Target, a transcriptional regulator: MPSRPQHPAPTPRDVSGADAEDLALYREKFRRRLPESLDELRGPTHGVVGLPLHMAWSGMTSYDLGKPRQRIGLYRTVLHEGLHDDLPRYLNQDLLLHLWPVLRTLVGRTVRTVWEDAFPQLASRTRAAA

Starting binder, a 70-residue minibinder: QSEDEYLDEVARRMGEYGPGVAEIARRKLRRAAAEAAAAGVDDNDEDARLERVWQIFLDTVDEVERERQQ

Computed backbone of the complex, before any changes:
């Protein structure tokens, strides 16, 4: 039997009490995936990157980091689909910080808030870009 | 915050990616919102909305890249 909605749509501010518990569980899912610190993120910054099937099931299996469109697509995909061990393998700290002002418009609110709450360096990129 | 102001903020953030992106993104985002309103789309599905925003970003970057190659 289902234990919660698959895709909570509302933001936490606008959510009733019952939906708040479901959102908290969804948020905790992403928190458990986080690295302990951004300096663990030592993924590639150039070249072609292939993704394993559990992250690439939606079509694209490789990304060229030299192309602006593809590198942002890789990061968006890894942030949504990557498990705890995937994130340090595919994300790079410097590139993540550089892309973050754009990435935060392209990822779900839960992913965005979990990462910004955990990592002050990302939150400061949002403030500086404002 | 009005929808136009929200879309302008999204476009401005997208513009951090590179020159020309914010202007083109703003135009595409506003056009897509107007088309959705005219079609009567009432979409509470965040995943569907994120996919539309993603496609607009991809189209924007592609357009900027084509302009630079000319």
């Amino acid at each position: 039997m289902p234990s919660r909605p698959q895709h909570p749509a509302p933001t936490p501010r606008d959510v009733s009490g019952a939906d708040a518990e479901d959102l908290a569980l969804y948020r905790e899912k992403f928190r458990r995936r986080l690295p302990e610190s951004l300096d663990e993120l030592r993924g590639p910054t150039h070249g072609v990157v292939g993704l394993p099937l559990h992250m690439a099931w939606s079509g694209m299996t490789s990304y060229d980091l030299g192309k602006p469109r593809q590198r942002i697509g890789l990061y968006r995909t890894v942030l949504h689909e990557g498990l705890h061990d995937d994130l340090p393998r595919y994300l790079n700290q410097d590139l993540l910080l550089h892309l973050w002002p754009v990435l935060r418009t392209l990822v779900g609110r839960t992913v965005r808030t979990v990462w910004e709450d955990a990592f002050p360096q990302l939150a400061s990129r949002t403030r500086a870009a404002a | 915050q009005s929808e136009d102001e929200y879309l302008d903020e999204v476009a401005r953030r997208m513009g951090e990616y590179g020159p020309g992106v914010a202007e083109i993104a703003r135009r595409k985002l506003r056009r897509a919102a107007a088309e959705a309103a005219a079609a009567g789309v009432d979409d509470n599905d965040e995943d569907a909305r994120l996919e539309r925003v993603w496609q607009i970003f991809l189209d924007t970057v592609d357009e900027v890249e084509r302009e630079r190659q000319q």

The site was a mostly helical surface of the target, with a hydrophobic patch formed by Pro68, Ile72, Leu99, Val102 and Leu106 and bordered by Arg69, Arg76, Arg104 and Arg109. The binder laid its first and third helices across it. All structures and outcomes here were computed, and none was measured at the bench. Each candidate was made from the current lead, initially the starting binder.

Phenylalanine in place of Leu50, in helix 3, was predicted to hurt binding badly. The leucine had rested against target Val107 and Gly108, and the candidate had no reliable placement. A rigid ring may fit poorly against that loop.

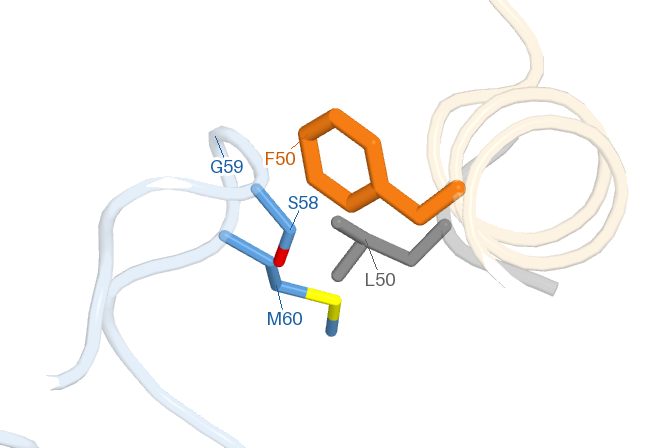
Phenylalanine (new, orange) in place of Leu50 (old, gray), binders superposed, with target Ser58, Gly59 and Met60 in blue. The close-ups each come from a single predicted structure, whose polar contacts are dashed; a bond that most other predictions lack is treated as absent in the text.

Lysine in place of Glu46 left the modelled hold far looser. This helix 3 glutamate had hydrogen-bonded to the backbone of target Arg109. No dependable complex emerged, plausibly because a positive charge was unwelcome beside an arginine.

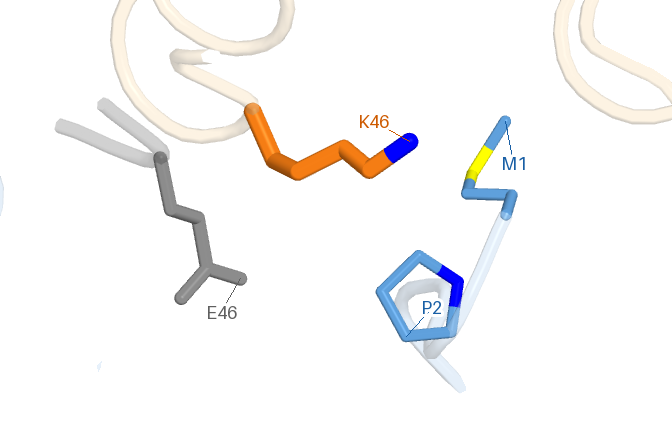
Lysine in place of Glu46, binders superposed, with target Met1 and Pro2.

With threonine in place of Asp47, the candidate was modelled as a much weaker binder. The aspartate had no consistent target partner, so contacts do not explain this. It may have stabilized the start of helix 3, where acidic residues are often favorable.

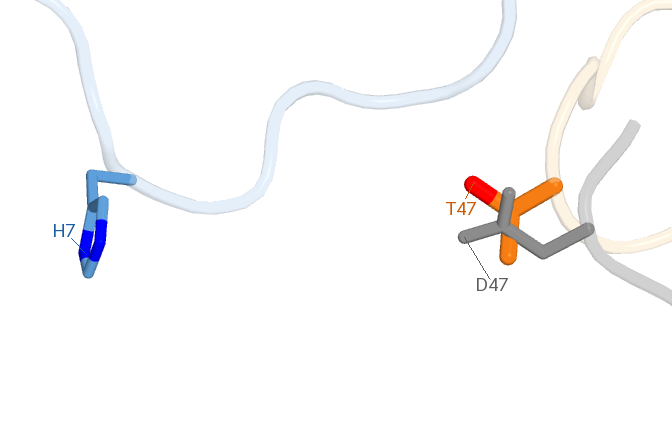
Threonine in place of Asp47, with target His7.

Aspartate in place of Glu16 brought a large predicted loss of binding. From helix 1, the glutamate had leaned on target Pro101 and Ala129, and afterwards the docking was uncertain. The charge was unchanged, which points to aspartate's shorter reach or poorer helix propensity.

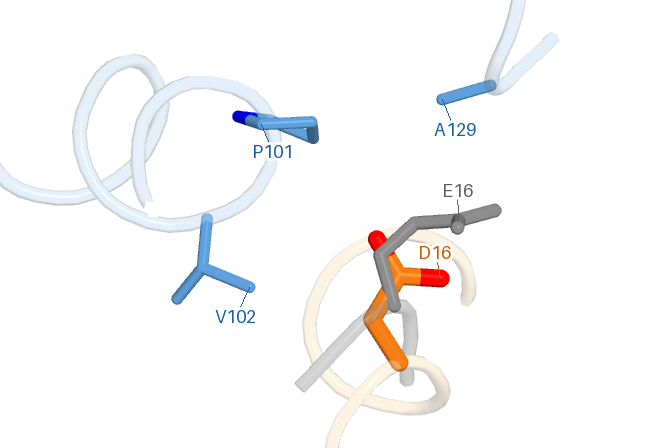
Aspartate in place of Glu16, with target Pro101, Val102 and Ala129.

Aspartate in place of Glu46 and valine in place of Phe57 sent computed binding sharply down. The complex became ill defined. Valine probably could not fill the ring's space against target Ile72, Val102 and Leu106, though shortening the acid beside target Arg109 may also have mattered.

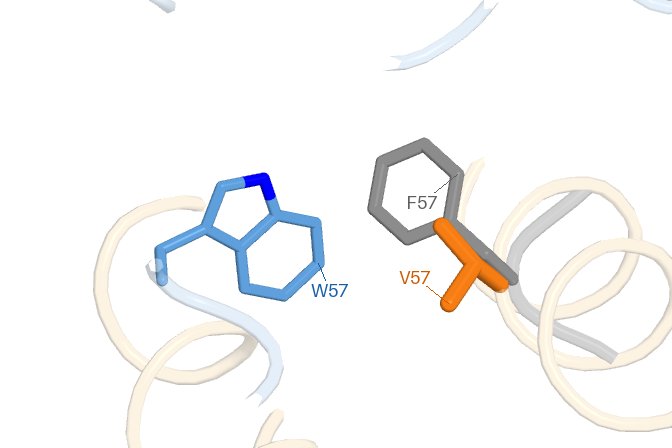
Valine in place of Phe57, binders superposed, with target Trp57.

With glutamine in place of Glu16 and aspartate in place of Asn44, predicted affinity rose, and this candidate became the current lead. The binder shifted, and Gln16 met target Val102 instead of Pro101 and Ala129. Binder Tyr6 reached target Thr105 and binder Glu9 formed a salt bridge with target Arg104, while binder Tyr17 left target Ile72. Loop position 44 had no lasting contact before or after.

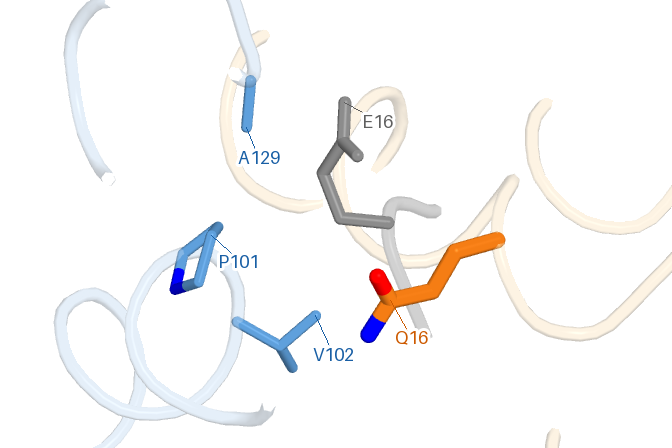
Glutamine in place of Glu16, with target Pro101, Val102 and Ala129.

Prolines in place of Asp43 and Asp44 were predicted to damage binding severely. Neither loop residue had regularly touched the target, yet the binder no longer docked convincingly. Consecutive prolines may have distorted the approach to helix 3.

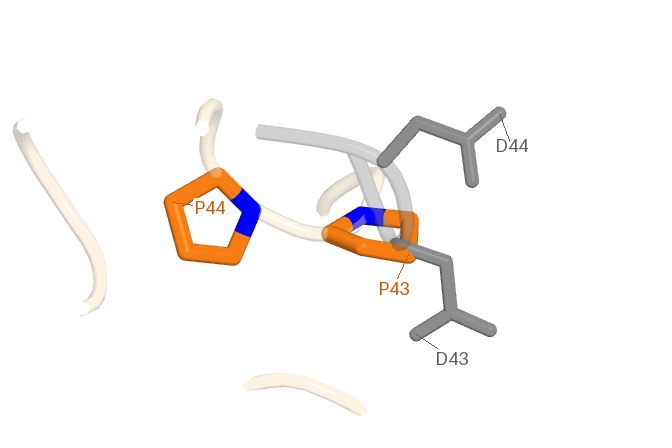
Prolines in place of Asp43 and Asp44, binders superposed.

Histidine in place of Arg13 and phenylalanine in place of Glu46 greatly loosened the computed grip. The helix 1 arginine had lain against target Pro101 and Val102 and bonded to the backbone of target Thr126 and Ala129, while the glutamate held target Arg109. Disturbing both polar attachments could explain the lack of a settled pose.

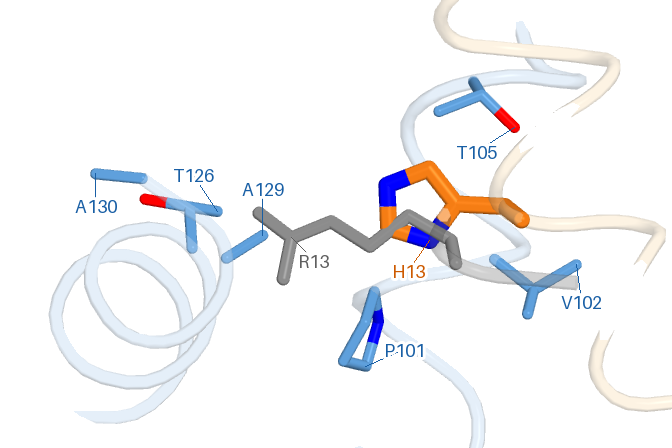
Histidine in place of Arg13, with target Pro101, Val102, Thr126 and Ala129.

Isoleucine in place of Gly18 gave a stronger predicted binder and was carried forward. In the loop after helix 1, where glycine had offered no side chain, it reached target Pro68, probably extending the hydrophobic interface. Binder Arg12 and Gln16 gained hydrogen bonds to the backbone of target Ala129, while the recent contacts of binder Tyr6 and Glu9 disappeared.

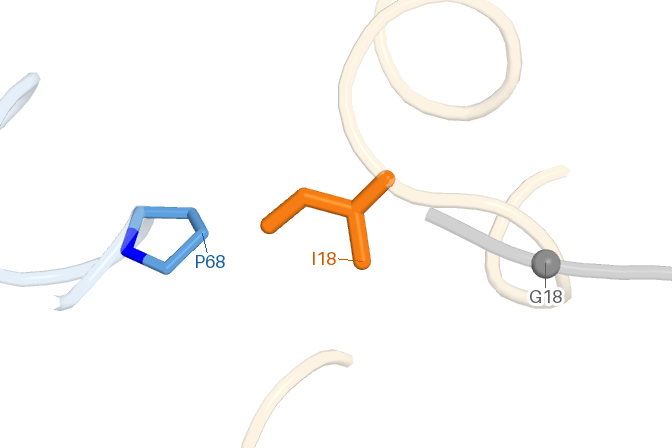
Isoleucine in place of Gly18, binders superposed, with target Pro68.

Serine in place of Val10, methionine in place of Tyr17, valine in place of Gln55 and tryptophan in place of Asp62 caused a heavy loss of expected binding. No clear pose remained. Val10 had touched target Thr105, Tyr17 had covered target Pro68, Ile72, Leu99 and Val102, and Asp62 had paired with target Arg69. Only Gln55 had no partner, so several causes were possible.

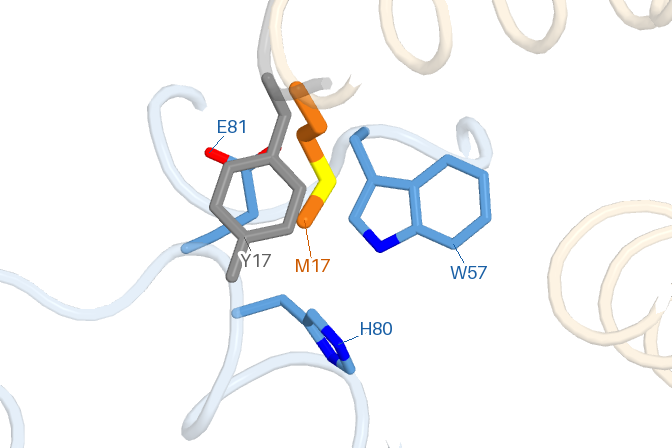
Methionine in place of Tyr17, binders superposed, with target Trp57, His80 and Glu81.

Glycine in place of Gln16, lysine in place of Glu51, tyrosine in place of Phe57 and isoleucine in place of Leu58 drove predicted binding far down. The placement was unreliable. Glycine could have loosened helix 1, lysine repelled target Arg76, the tyrosine hydroxyl crowded target Ile72, or isoleucine upset packing at target Arg69.

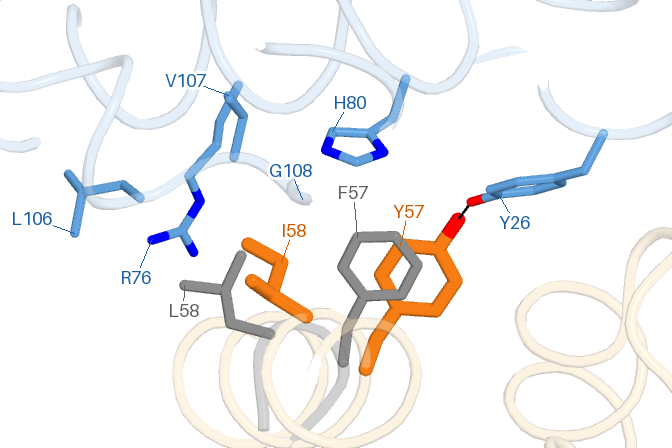
Isoleucine in place of Leu58 and tyrosine in place of Phe57, binders superposed, with target Arg76, His80 and Leu106.

With tyrosine in place of Leu50 and leucine in place of Phe57, computed affinity stood below the current lead's. Tyr50 added target Thr105 and Gly108 to the existing contacts with Leu106 and Val107, while position 57 traded target Ile72 for Leu106. Binder Val10 and Arg12 lost contacts as binder Tyr6, Glu9 and Arg13 gained others, so broader packing at the target loop may have come with a poorer seating of helix 1.

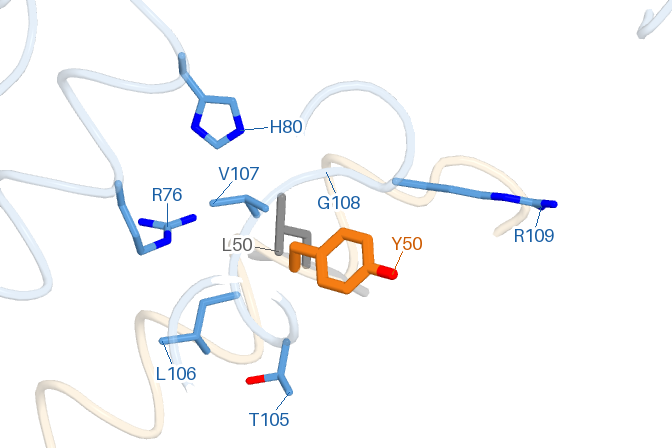
Tyrosine in place of Leu50, with target Thr105, Leu106, Val107 and Gly108.

Asparagine in place of Asp44 seemed not to matter for predicted binding, and the current lead stayed. Neither residue engaged the target steadily. This reversal suggests that Gln16 had supplied the earlier joint gain.

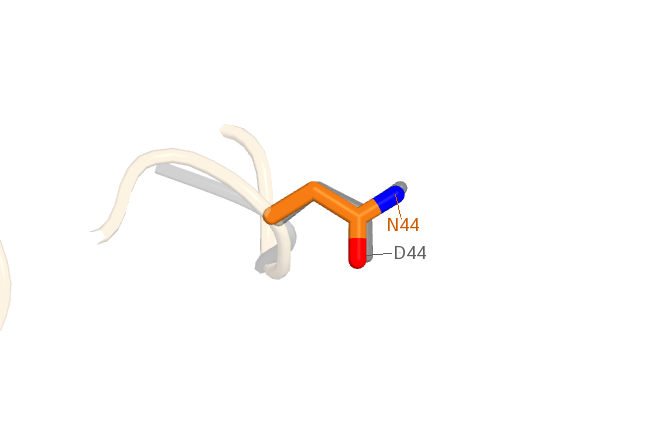
Asparagine in place of Asp44.

Glutamates in place of Arg13 and Leu50, leucine in place of Glu51 and valine in place of Leu58 left the predicted hold much weaker, with no trustworthy docking. Arg13 had bonded to the backbone of target Pro101, Leu50 had sat against target Leu106 and Val107, Glu51 had grazed target Arg76, and Leu58 had lain along target Arg69. Any relief of the repulsion between binder Arg13 and target Arg104 was apparently outweighed, perhaps by the charge placed in the hydrophobic contact at position 50.

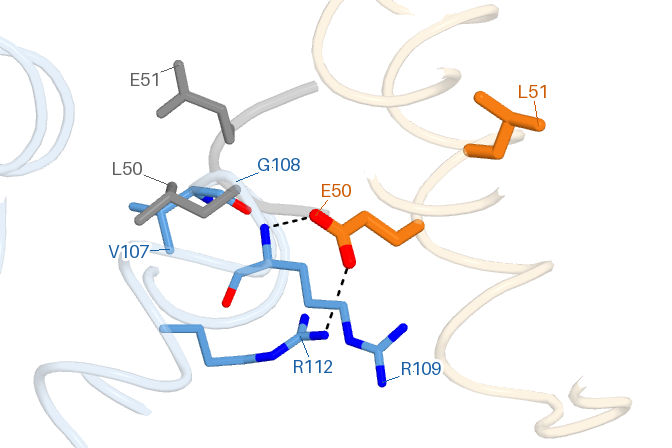
Glutamate in place of Leu50 and leucine in place of Glu51, binders superposed, with target Val107, Gly108, Arg109 and Arg112.

Valine in place of Ile24, proline in place of Asp43, asparagine in place of Asp44 and alanine in place of Ile56 made a stronger modelled binder, and all four were kept. These positions, in helix 2, the following loop and helix 3, had no persistent target contacts before or after, so any explanation is probably indirect. Pro43 was tolerated here, suggesting that the earlier trouble lay with Pro44 or the proline pair.

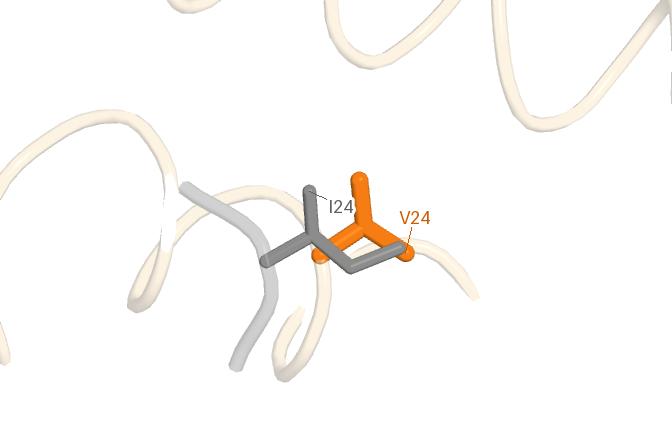
Valine in place of Ile24.

Aspartate in place of Glu46 and glutamine in place of Val61 resulted in a large loss of computed binding. Asp46 kept the salt bridge that the glutamate by then made with target Arg109. Late in helix 3, Gln61 still lay against target Arg69 and even added a hydrogen bond to its backbone. The contacts did not account for the loss, although both candidates carrying Asp46 fared badly.

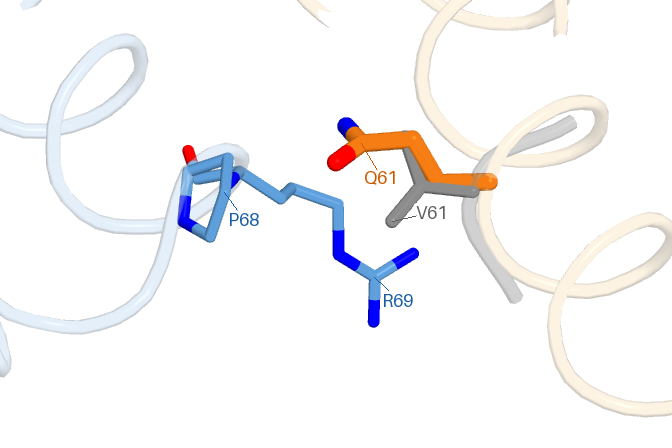
Glutamine in place of Val61, with target Pro68 and Arg69.

Tyrosine in place of Asp45, threonine in place of Glu46, arginine in place of Asp47 and glutamate in place of Trp54 sent expected binding steeply down, and the binder found no definite seat. Trp54 had spanned target Ile72, Gly73, Arg76 and Leu106, a surface that a smaller, charged side chain would probably cover poorly. Three consecutive acids also went, of which only Glu46 had a regular partner, target Arg109.

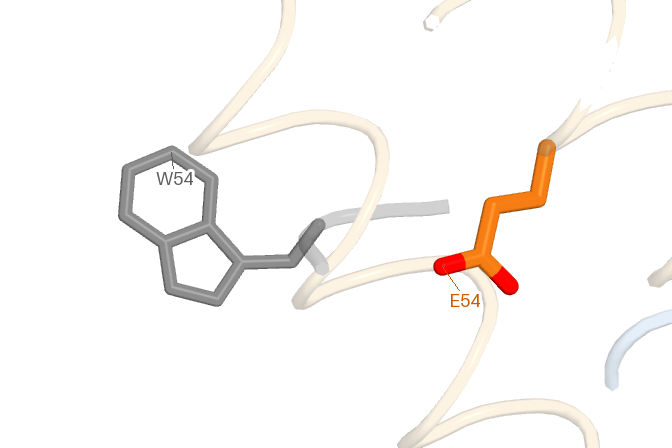
Glutamate in place of Trp54, binders superposed.

With serine in place of Arg13, isoleucine in place of Tyr17, tyrosine in place of Ile18 and aspartate in place of Trp54, predicted affinity stood far below the current lead's. Arg13 had engaged target Pro101 and Val102, Ile18 had touched target Pro68, and Tyr17 and Trp54 had together covered the hydrophobic patch. Losing those two rings was a likely reason for the doubtful pose, though no one substitution could be blamed.

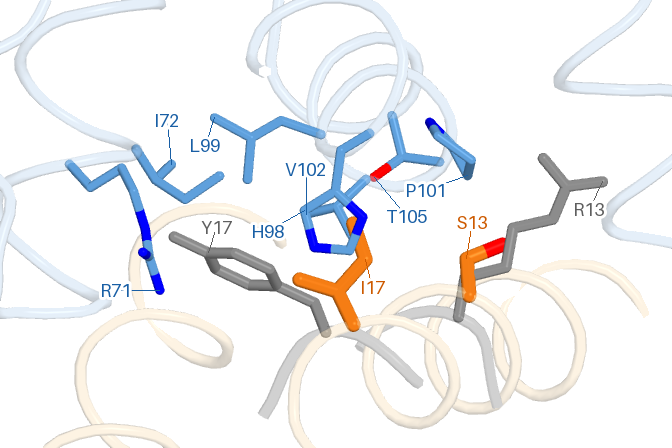
Isoleucine in place of Tyr17 and serine in place of Arg13, with target Ile72, Leu99, Pro101 and Val102.

The best design overall differed from the start by Gln16, Ile18, Val24, Pro43 and Ala56. It was predicted to bind far better, and its interface was modelled with confidence.

Its sequence: QSEDEYLDEVARRMGQYIPGVAEVARRKLRRAAAEAAAAGVDPNDEDARLERVWQAFLDTVDEVERERQQ

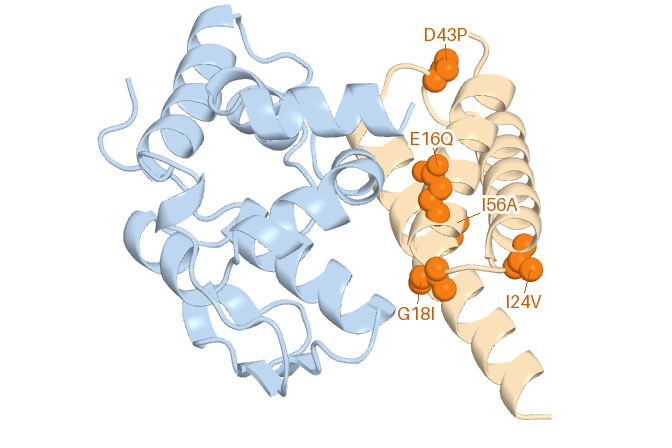
The whole final complex, target pale blue and binder pale orange, with side chains that differ from the start as orange spheres.

The predictions favored a binder that covers the target's hydrophobic patch with aromatic rings: Tyr17 over target Pro68, Ile72, Leu99 and Val102, and Trp54 and Phe57 over target Ile72 and Leu106. Aliphatic side chains suited the edges, with binder Ile18 on target Pro68, binder Leu50 on target Leu106 and Val107, and binder Leu58 and Val61 along target Arg69. The basic rim was met by acids, binder Glu46 at target Arg109 and binder Asp62 at target Arg69, while helix 1 did best with long polar side chains, Arg13 and Gln16. The evidence was most direct at binder positions 16, 18, 46, 47 and 50, each of which was changed alone. There the predictions argued against aspartate at 16, glycine at 18, lysine at 46, threonine in place of Asp47 and phenylalanine at 50. From combined substitutions, and so less firmly, they also argued against proline at 44, a charge at 50 or 54, and smaller replacements for the three aromatic rings.